Designing a nanobody against CHY_1414

The target is CHY_1414, a UPF0102 protein from Carboxydothermus, and the binder is a 125-residue nanobody.

Target sequence: MNRRELGQKWEELAEQYLRKKGYKILTRNYQIRGGEIDIVAQDGEFLVFIEVRFRSDISFGTPSETVNEKKKASLKKAIKVYIHENFLYHLQPRVDFIGIEQKDNRFFVNHYQNVLDF

Starting binder: DVQLVESGGGLVNPGGSLRLSCAASGRTSDILAMGWFRQAPGKEREFVVAIFWVDSGPDAVSLEGRFTISRDNAKNTVYLQINSLRPEDTAVYYCASAFPSPNLDFSLPENYDYWGQGTLVTVSS

Predicted structure:
């Protein structure tokens, strides 16, 4: 399986993980000029914007270290446009990362909630 | 809640093969992953292999070519195919299911929510 196919499989797995946790999936693969969001979901009063990562070095407490300032700006732009387009100003925005890794015979799922300040 | 029932254990000769089954019932739609563990007498429970229980996940996962977990969504069942059996594979084999939680390492027993009663595999020496 090539890297693109693997990334799509991880995004689909992340969506199923969120659904089984009770999130309502609103949008998948949202794209604008200058920004993209892998999954947009609702968790109660939160509007959750999810970035899905597949990397061999995903570790506890480091997802914010893998998001440079350019990526943060891109995410914030896309989030602002999404909220405006869908009139979701009353929900509390939240950015989450979901890391999924398969290494040898080990599988990991790590869901890091609220990883960026707004 | 989830009930898991293993079957297919028994006595086999070295070099042989065996396929274990684990039938799931109850809240099976909430399961994120299924795994197989084993416990030999006097030892701690040991992780064997796991698979994601999702529509788009792989249908089978192999560990070093001797152990293959596979799933049949229509029957709510996972299988463990064990090839090239050795006397050290003698153990009670357990099926386990995990619900979603934020930090999962599927090799760890504490990350699984429901367990079967086990099925004994004996490989003659």
């Amino acid at each position: 399986m090539n890297r693109r196919e693997l990334g799509q499989k991880w995004e689909e797995l992340a969506e199923q993980y969120l659904r089984k946790k009770g999130y309502k999936i609103l949008t998948r693969n949202y794209q604008i000029r200058g920004g993209e969001i892998d999954i947009v979901a609702q968790d109660g009063e939160f509007l959750v914007f999810i970035e899905v990562r597949f990397r061999s070095d995903i570790s506890f407490g480091t997802p914010s270290e893998t998001v440079n300032e350019k990526k943060k700006a891109s995410l914030k732009k896309a989030i602002k446009v999404y909220i405006h387009e869908n009139f979701l100003y009353h929900l509390q925005p939240r950015v989450d990362f979901i890391g999924i890794e398969q290494k040898d015979n080990r599988f990991f799922v790590n869901h890091y909630q609220n990883v960026l300040d707004f | 809640d989830v009930q898991l029932v293993e079957s297919g254990g028994g006595l086999v000769n070295p070099g042989g093969s065996l396929r274990l089954s684990c039938a799931a019932s109850g809240r099976t739609s909430d399961i994120l992953a299924m795994g197989w563990f084993r416990q030999a007498p006097g030892k701690e429970r040991e992780f064997v292999v796991a698979i994601f229980w999702v529509d788009s996940g792989p249908d089978a996962v192999s560990l070093e070519g001797r152990f293959t977990i596979s799933r049949d969504n229509a029957k709510n069942t996972v299988y463990l195919q064990i090839n090239s059996l050795r006397p050290e594979d003698t153990a009670v084999y357990y099926c386990a299911s995990a619900f979603p939680s934020p930090n999962l390492d599927f090799s760890l027993p504490e990350n699984y929510d429901y367990w079967g009663q086990g099925t004994l595999v004996t490989v003659s020496s």

The site spans a target helix, bearing E12, L13, Q16, Y17, K20 and K21, and a target strand that includes R106 through H111. The binder's CDR1 meets the helix, CDR2 reaches both elements, and CDR3 touches the helix and pairs with the strand through backbone hydrogen bonds. Numbering is sequential along each chain, not by an antibody scheme, and all edits are to the binder. Every structure and binding outcome here is computed, not measured in the lab.

1. Q: Is D30Y/F52D/S56A predicted to strengthen or weaken binding relative to the start? A: To weaken it greatly. In the starting binder, D30 grazes target K20, F52 rests against target L13, F107 and V109, and S56 hydrogen-bonds to target E12. The candidate has no reliable pose. A carboxylate on that hydrophobic patch is a plausible cause, though the three edits are not separated.

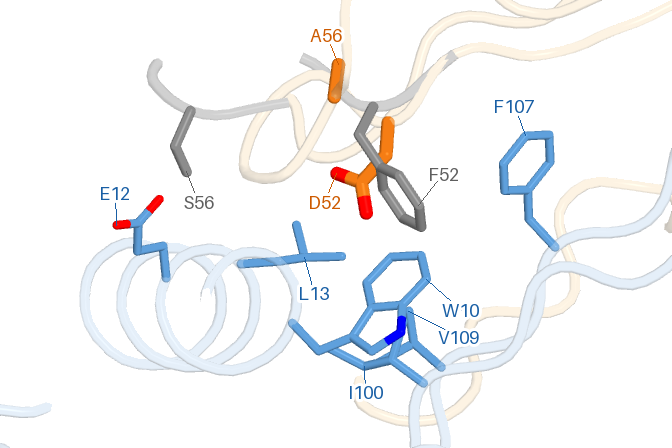
F52D and S56A overlaid on the starting pose near target E12, L13, F107 and V109, with old side chains gray, new ones orange and target residues blue. Only one of the repeated predictions is pictured each time, with dashes for its possible hydrogen bonds; the text follows the consensus of the predictions, so the two can differ.

2. Q: What does V54I do to predicted affinity? A: Nothing meaningful, so the starting design remains the current lead. Binder V54 lies against target Q16, and the longer isoleucine also reaches target L13. There seems to be room for the extra carbon, but little reward for it.

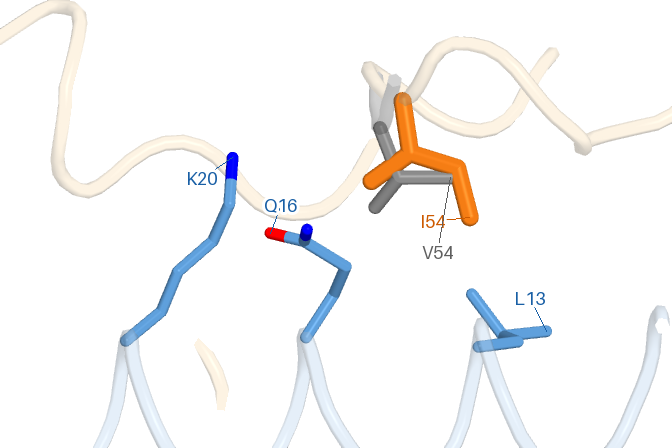
V54I beside target L13, Q16 and K20.

3. Q: Is L104Y/D105W a stronger predicted binder than the current lead? A: No, far weaker. Binder L104 pairs its backbone with target V109, while D105 forms a salt bridge with target R106 and leans on target F108. The candidate cannot be placed with confidence. Two bulky aromatics may disturb the strand pairing, and tryptophan cannot supply the negative charge.

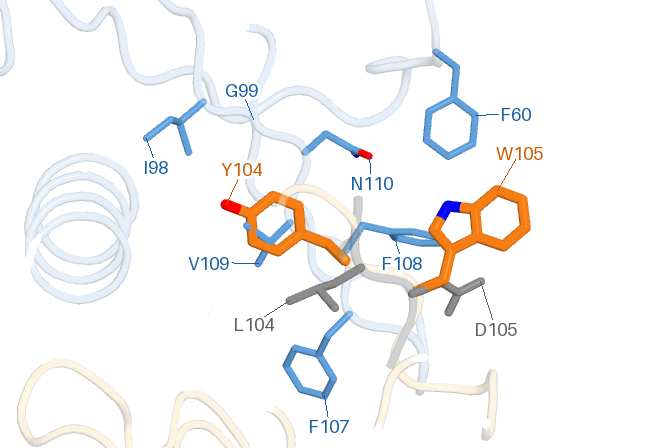
L104Y/D105W overlaid on the earlier pose near target F107, F108, V109 and N110.

4. Q: Does L32V/N103R weaken or strengthen the binder's modelled grip? A: It weakens it sharply. Binder L32 sits against target Y17, and N103 only brushes target V109 and N110. No dependable pose emerges after the edits. Valine may be too short to reach the tyrosine, or arginine may fit poorly beside the strand.

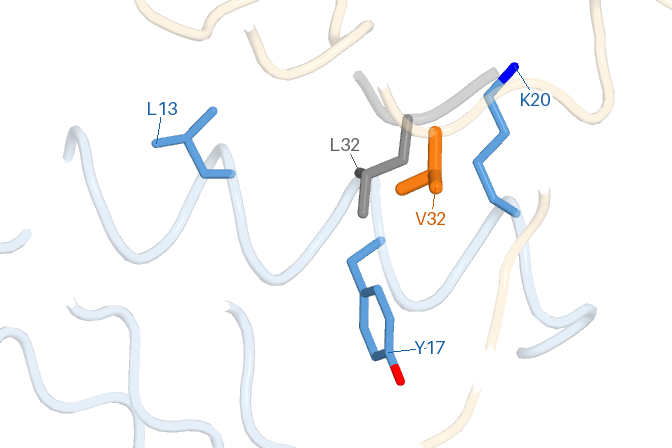
L32V near target L13, Y17 and K20.

5. Q: Is F52A/D105Y harmful or helpful to the predicted complex? A: Very harmful. Alanine removes the ring that covers target L13, F107 and V109, and tyrosine removes the charge that pairs with target R106. Either loss could explain why the candidate finds no convincing position on the target.

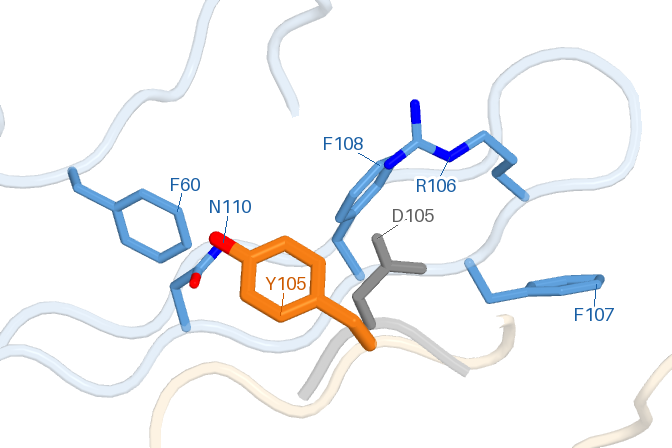
D105Y overlaid on the earlier pose near target R106, F107 and F108.

6. Q: Does S101R bring stronger predicted binding than the current lead? A: Yes, and this candidate becomes the current lead. Serine and arginine at this CDR3 position make the same backbone hydrogen bond to target Y17, so the contacts do not explain the gain.

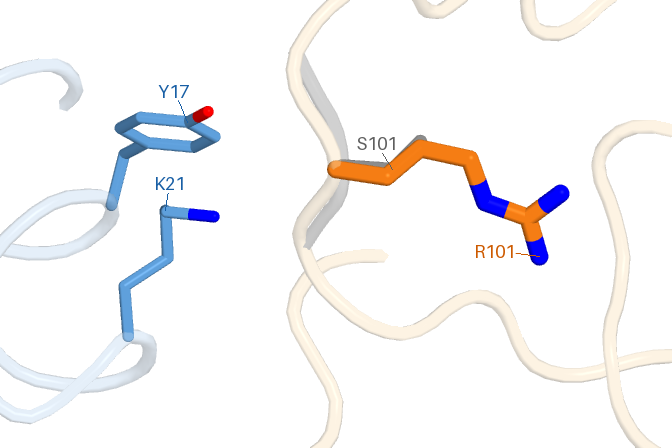
S101R beside target Y17 and K21.

7. Q: Is V54F/D105Y predicted to strengthen or weaken binding? A: To weaken it severely. In the current lead, V54 nestles against target L13 and Q16, and D105 still pairs with target R106. The candidate's pose is uncertain. Phenylalanine may crowd the helix, and the salt bridge is again given up, but neither effect is isolated.

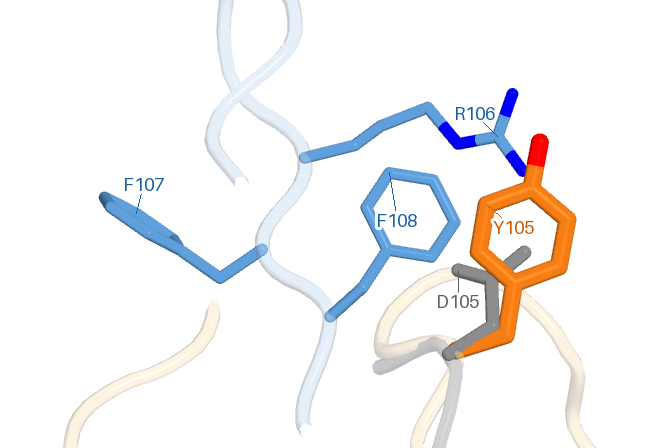
D105Y superimposed on the earlier pose beside target R106, F107 and F108.

8. Q: What does F52M do to computed affinity? A: It lowers it. Binder F52 spans target L13 on the helix and target F107 and V109 on the strand, whereas methionine keeps only L13. This single edit suggests that being hydrophobic is not enough here, and that the broad ring serves to bridge helix and strand.

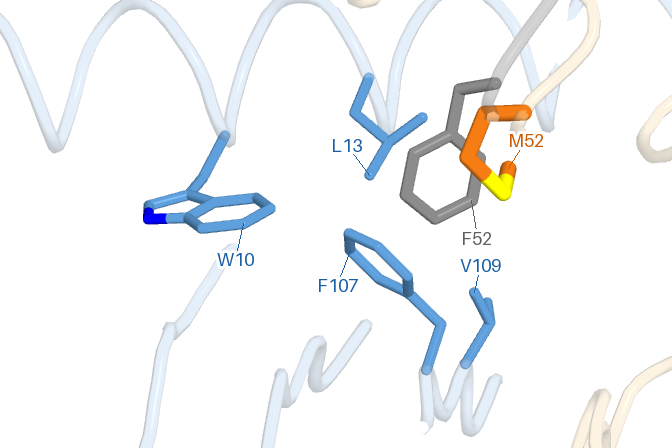
F52M among target W10, L13, F107 and V109.

9. Q: Is L104I/F106W expected to bind more strongly than the current lead? A: No, much more weakly. Binder L104 and F106 make backbone hydrogen bonds with target V109 and F107 respectively, and the F106 ring touches both. The candidate has no trustworthy pose. Branching near the backbone at 104 or a larger ring at 106 may upset this close pairing.

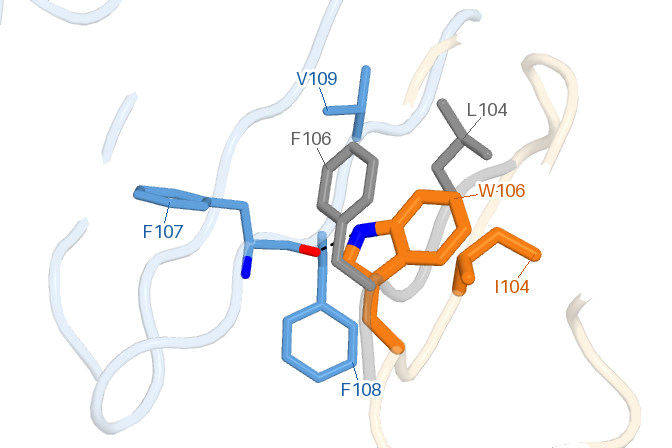
L104I/F106W alongside target F107, F108 and V109.

10. Q: Does F99R loosen or tighten the predicted grip? A: It loosens it. Neither residue at this CDR3 position makes lasting contact with the target, so the interface offers no direct explanation. The phenylalanine may help support the shape of the binder's own loop.

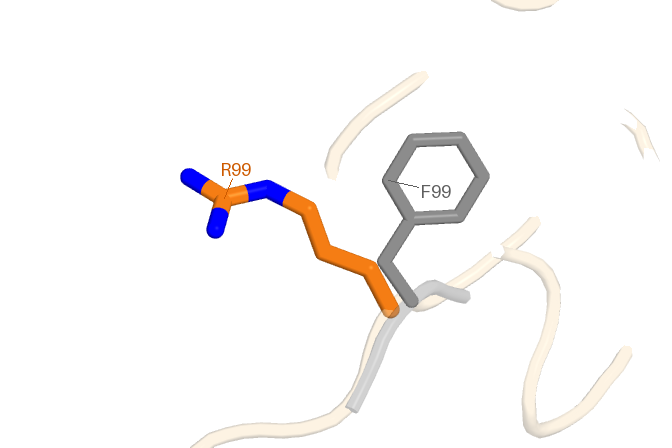
F99R, with no target residue close enough to be drawn.

11. Q: Is F52L/S107K harmful or helpful to the modelled complex? A: Strongly harmful. Binder F52 covers the hydrophobic patch, while binder S107 touches target R106 and hydrogen-bonds to it. The candidate cannot be positioned reliably. Leucine offers less surface than phenylalanine, and lysine would bring a positive charge near an arginine, so both may contribute.

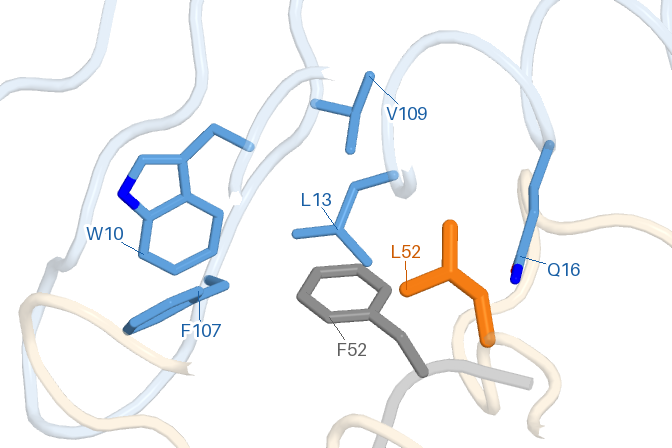
F52L near target W10, L13, Q16, F107 and V109.

12. Q: Does D30S bring about stronger computed binding? A: No, it roughly matches the current lead and is not kept. Aspartate and serine both only graze target K20, suggesting that this CDR1 charge matters little. Binder W53 gains a backbone hydrogen bond to target K20, without evident benefit.

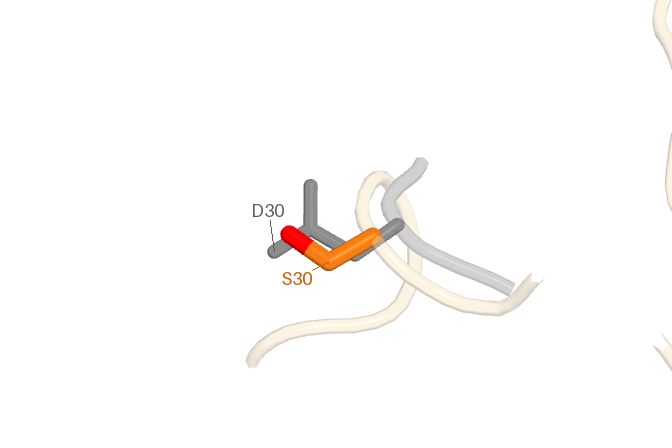
D30S, with no target residue near enough to appear.

13. Q: Is F52L/D105I predicted to strengthen or weaken binding? A: To weaken it greatly. The edits take away the ring facing target L13, F107 and V109 and the acid facing target R106, and no credible pose remains. Aliphatic side chains apparently cannot stand in for at least one of these features.

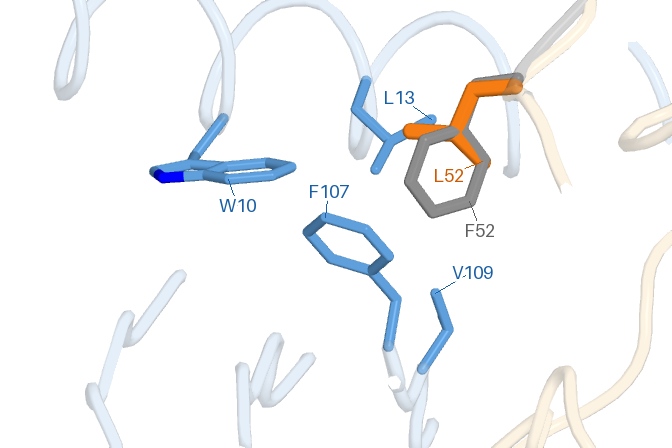
F52L overlaid on the earlier pose among target W10, L13, F107 and V109.

14. Q: What does P102D/F106L do to predicted affinity? A: It raises it, and both edits join S101R in the current lead. Binder D102 keeps proline's backbone hydrogen bond with target H111, and adds packing against that histidine, a salt bridge with target K21 and a hydrogen bond to target Q113. Binder L106 retains the backbone bond and packing with target F107 but loses target V109, while binder L32 gains contact with target K20. The aspartate's new polar contacts are a plausible source of the gain, though neither edit is tested alone.

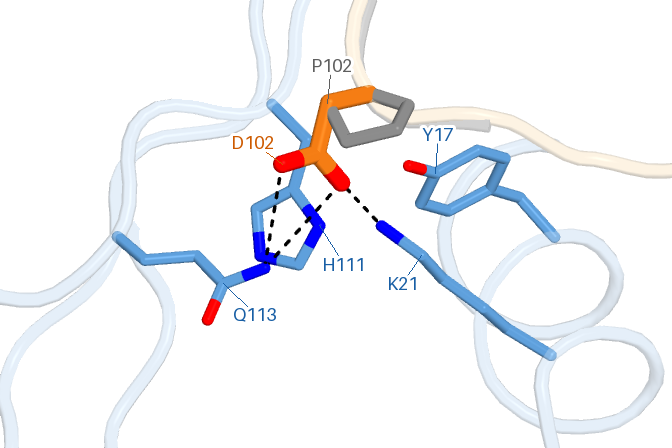
P102D with target Y17, K21, H111 and Q113.

15. Q: Is R101G/L104G/L106F a stronger predicted binder than the current lead? A: No, far weaker. The backbone hydrogen bonds to target Y17, V109 and F107 all survive, and F106 regains target V109, although binder L32 loses target K20. These changes hardly account for so large a drop. Two glycines may leave CDR3 too flexible to hold its shape.

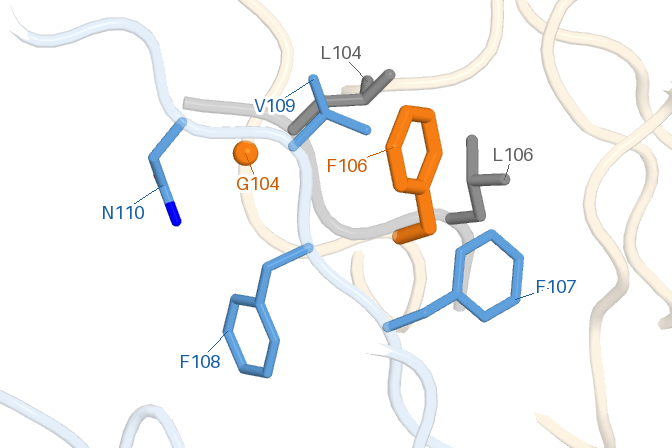
L104G and L106F along target F107, F108, V109 and N110.

16. Q: Does R101H weaken or strengthen the modelled grip? A: Neither; it is essentially unchanged, and R101 stays. Histidine makes the same backbone hydrogen bond to target Y17, so the position does not appear to need arginine specifically.

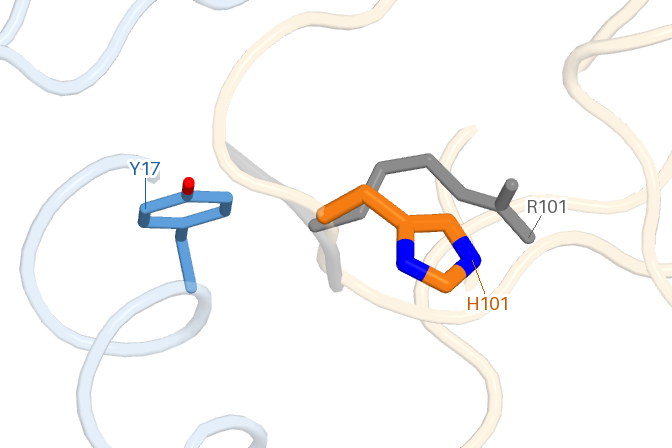
R101H next to target Y17.

17. Q: Is D30S/W53A/S56G harmful or helpful to the predicted complex? A: Helpful, and all three edits enter the current lead. Binder S30 still skims target K20, while A53 loses tryptophan's faint contact with it. G56 gives up serine's hydrogen bond and packing with target E12, and only brushes target K9, E12 and L13. Nearby, binder V54 trades target L13 for K20, binder P58 settles against target W10, and binder D55 approaches the like charge of target E12. Smaller side chains may let CDR2 reseat along the helix, but no single edit can take the credit.

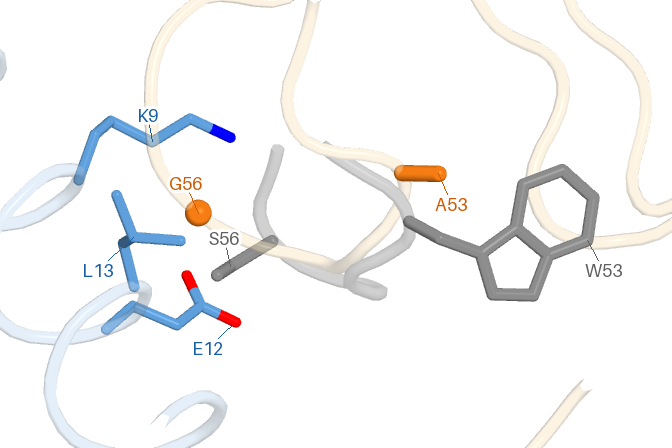
W53A and S56G near target K9, E12 and L13.

18. Q: Does F52I bring stronger predicted binding than the current lead? A: No, it weakens sharply. Binder F52 now contacts target W10, L13, F107 and V109, while isoleucine holds only L13 and F107. Binder V61 also loses target N105 and F107, and moving binder D55 away from target E12 does not compensate. The branched side chain probably cannot fill the space the ring occupies.

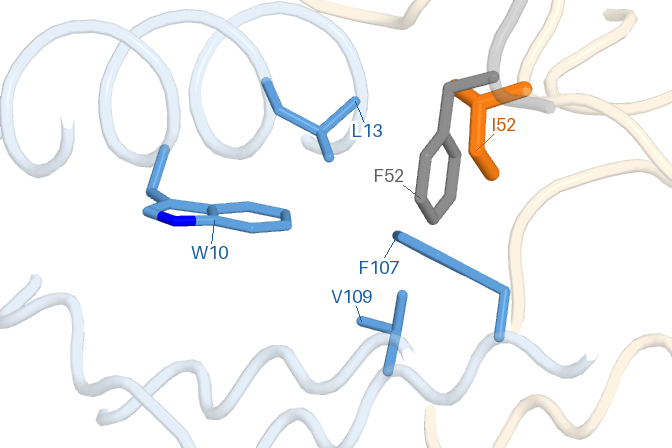
F52I among target W10, L13, F107 and V109.

The best design is candidate 17, which carries D30S/W53A/S56G/S101R/P102D/F106L. It is predicted to bind far better than the start, with a confidently modelled interface.

Final binder: DVQLVESGGGLVNPGGSLRLSCAASGRTSSILAMGWFRQAPGKEREFVVAIFAVDGGPDAVSLEGRFTISRDNAKNTVYLQINSLRPEDTAVYYCASAFPRDNLDLSLPENYDYWGQGTLVTVSS

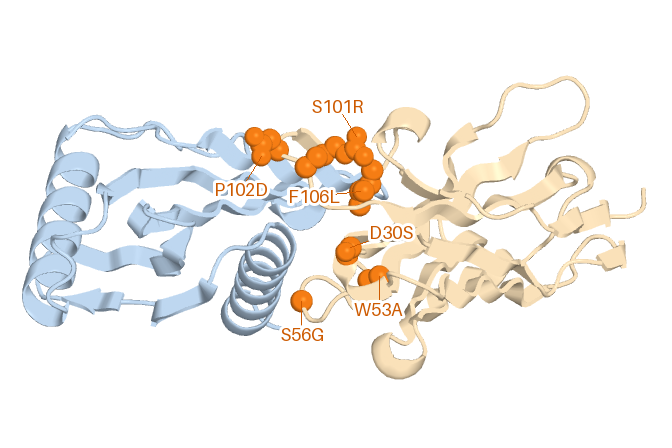
The whole final complex, with the target pale blue, the binder pale orange and side chains that differ from the start as orange spheres.

Against this target, the predictions most clearly favor phenylalanine at binder position 52, bridging target W10, L13, F107 and V109. Methionine and isoleucine each fall short as single edits. They also favor a CDR3 that pairs with the target strand, with binder positions 102, 104 and 106 bonding to the backbones of target H111, V109 and F107. The best combination seen has leucines at 104 and 106 and an aspartate at 102 that reaches target K21 and Q113. At binder position 101, arginine improves on serine and histidine does about as well as arginine.

Along the helix, the favored design keeps binder L32 and P100 against target Y17 and has small residues at binder positions 53 and 56. Serine at 30 and isoleucine at 54 are tolerated. The predictions argue against F99R and, less directly, against glycines at 101 and 104, bulky aromatics along the paired stretch of CDR3, lysine at 107, L32V/N103R and replacing D105. Those latter cautions come from combined edits, so the share of each remains uncertain.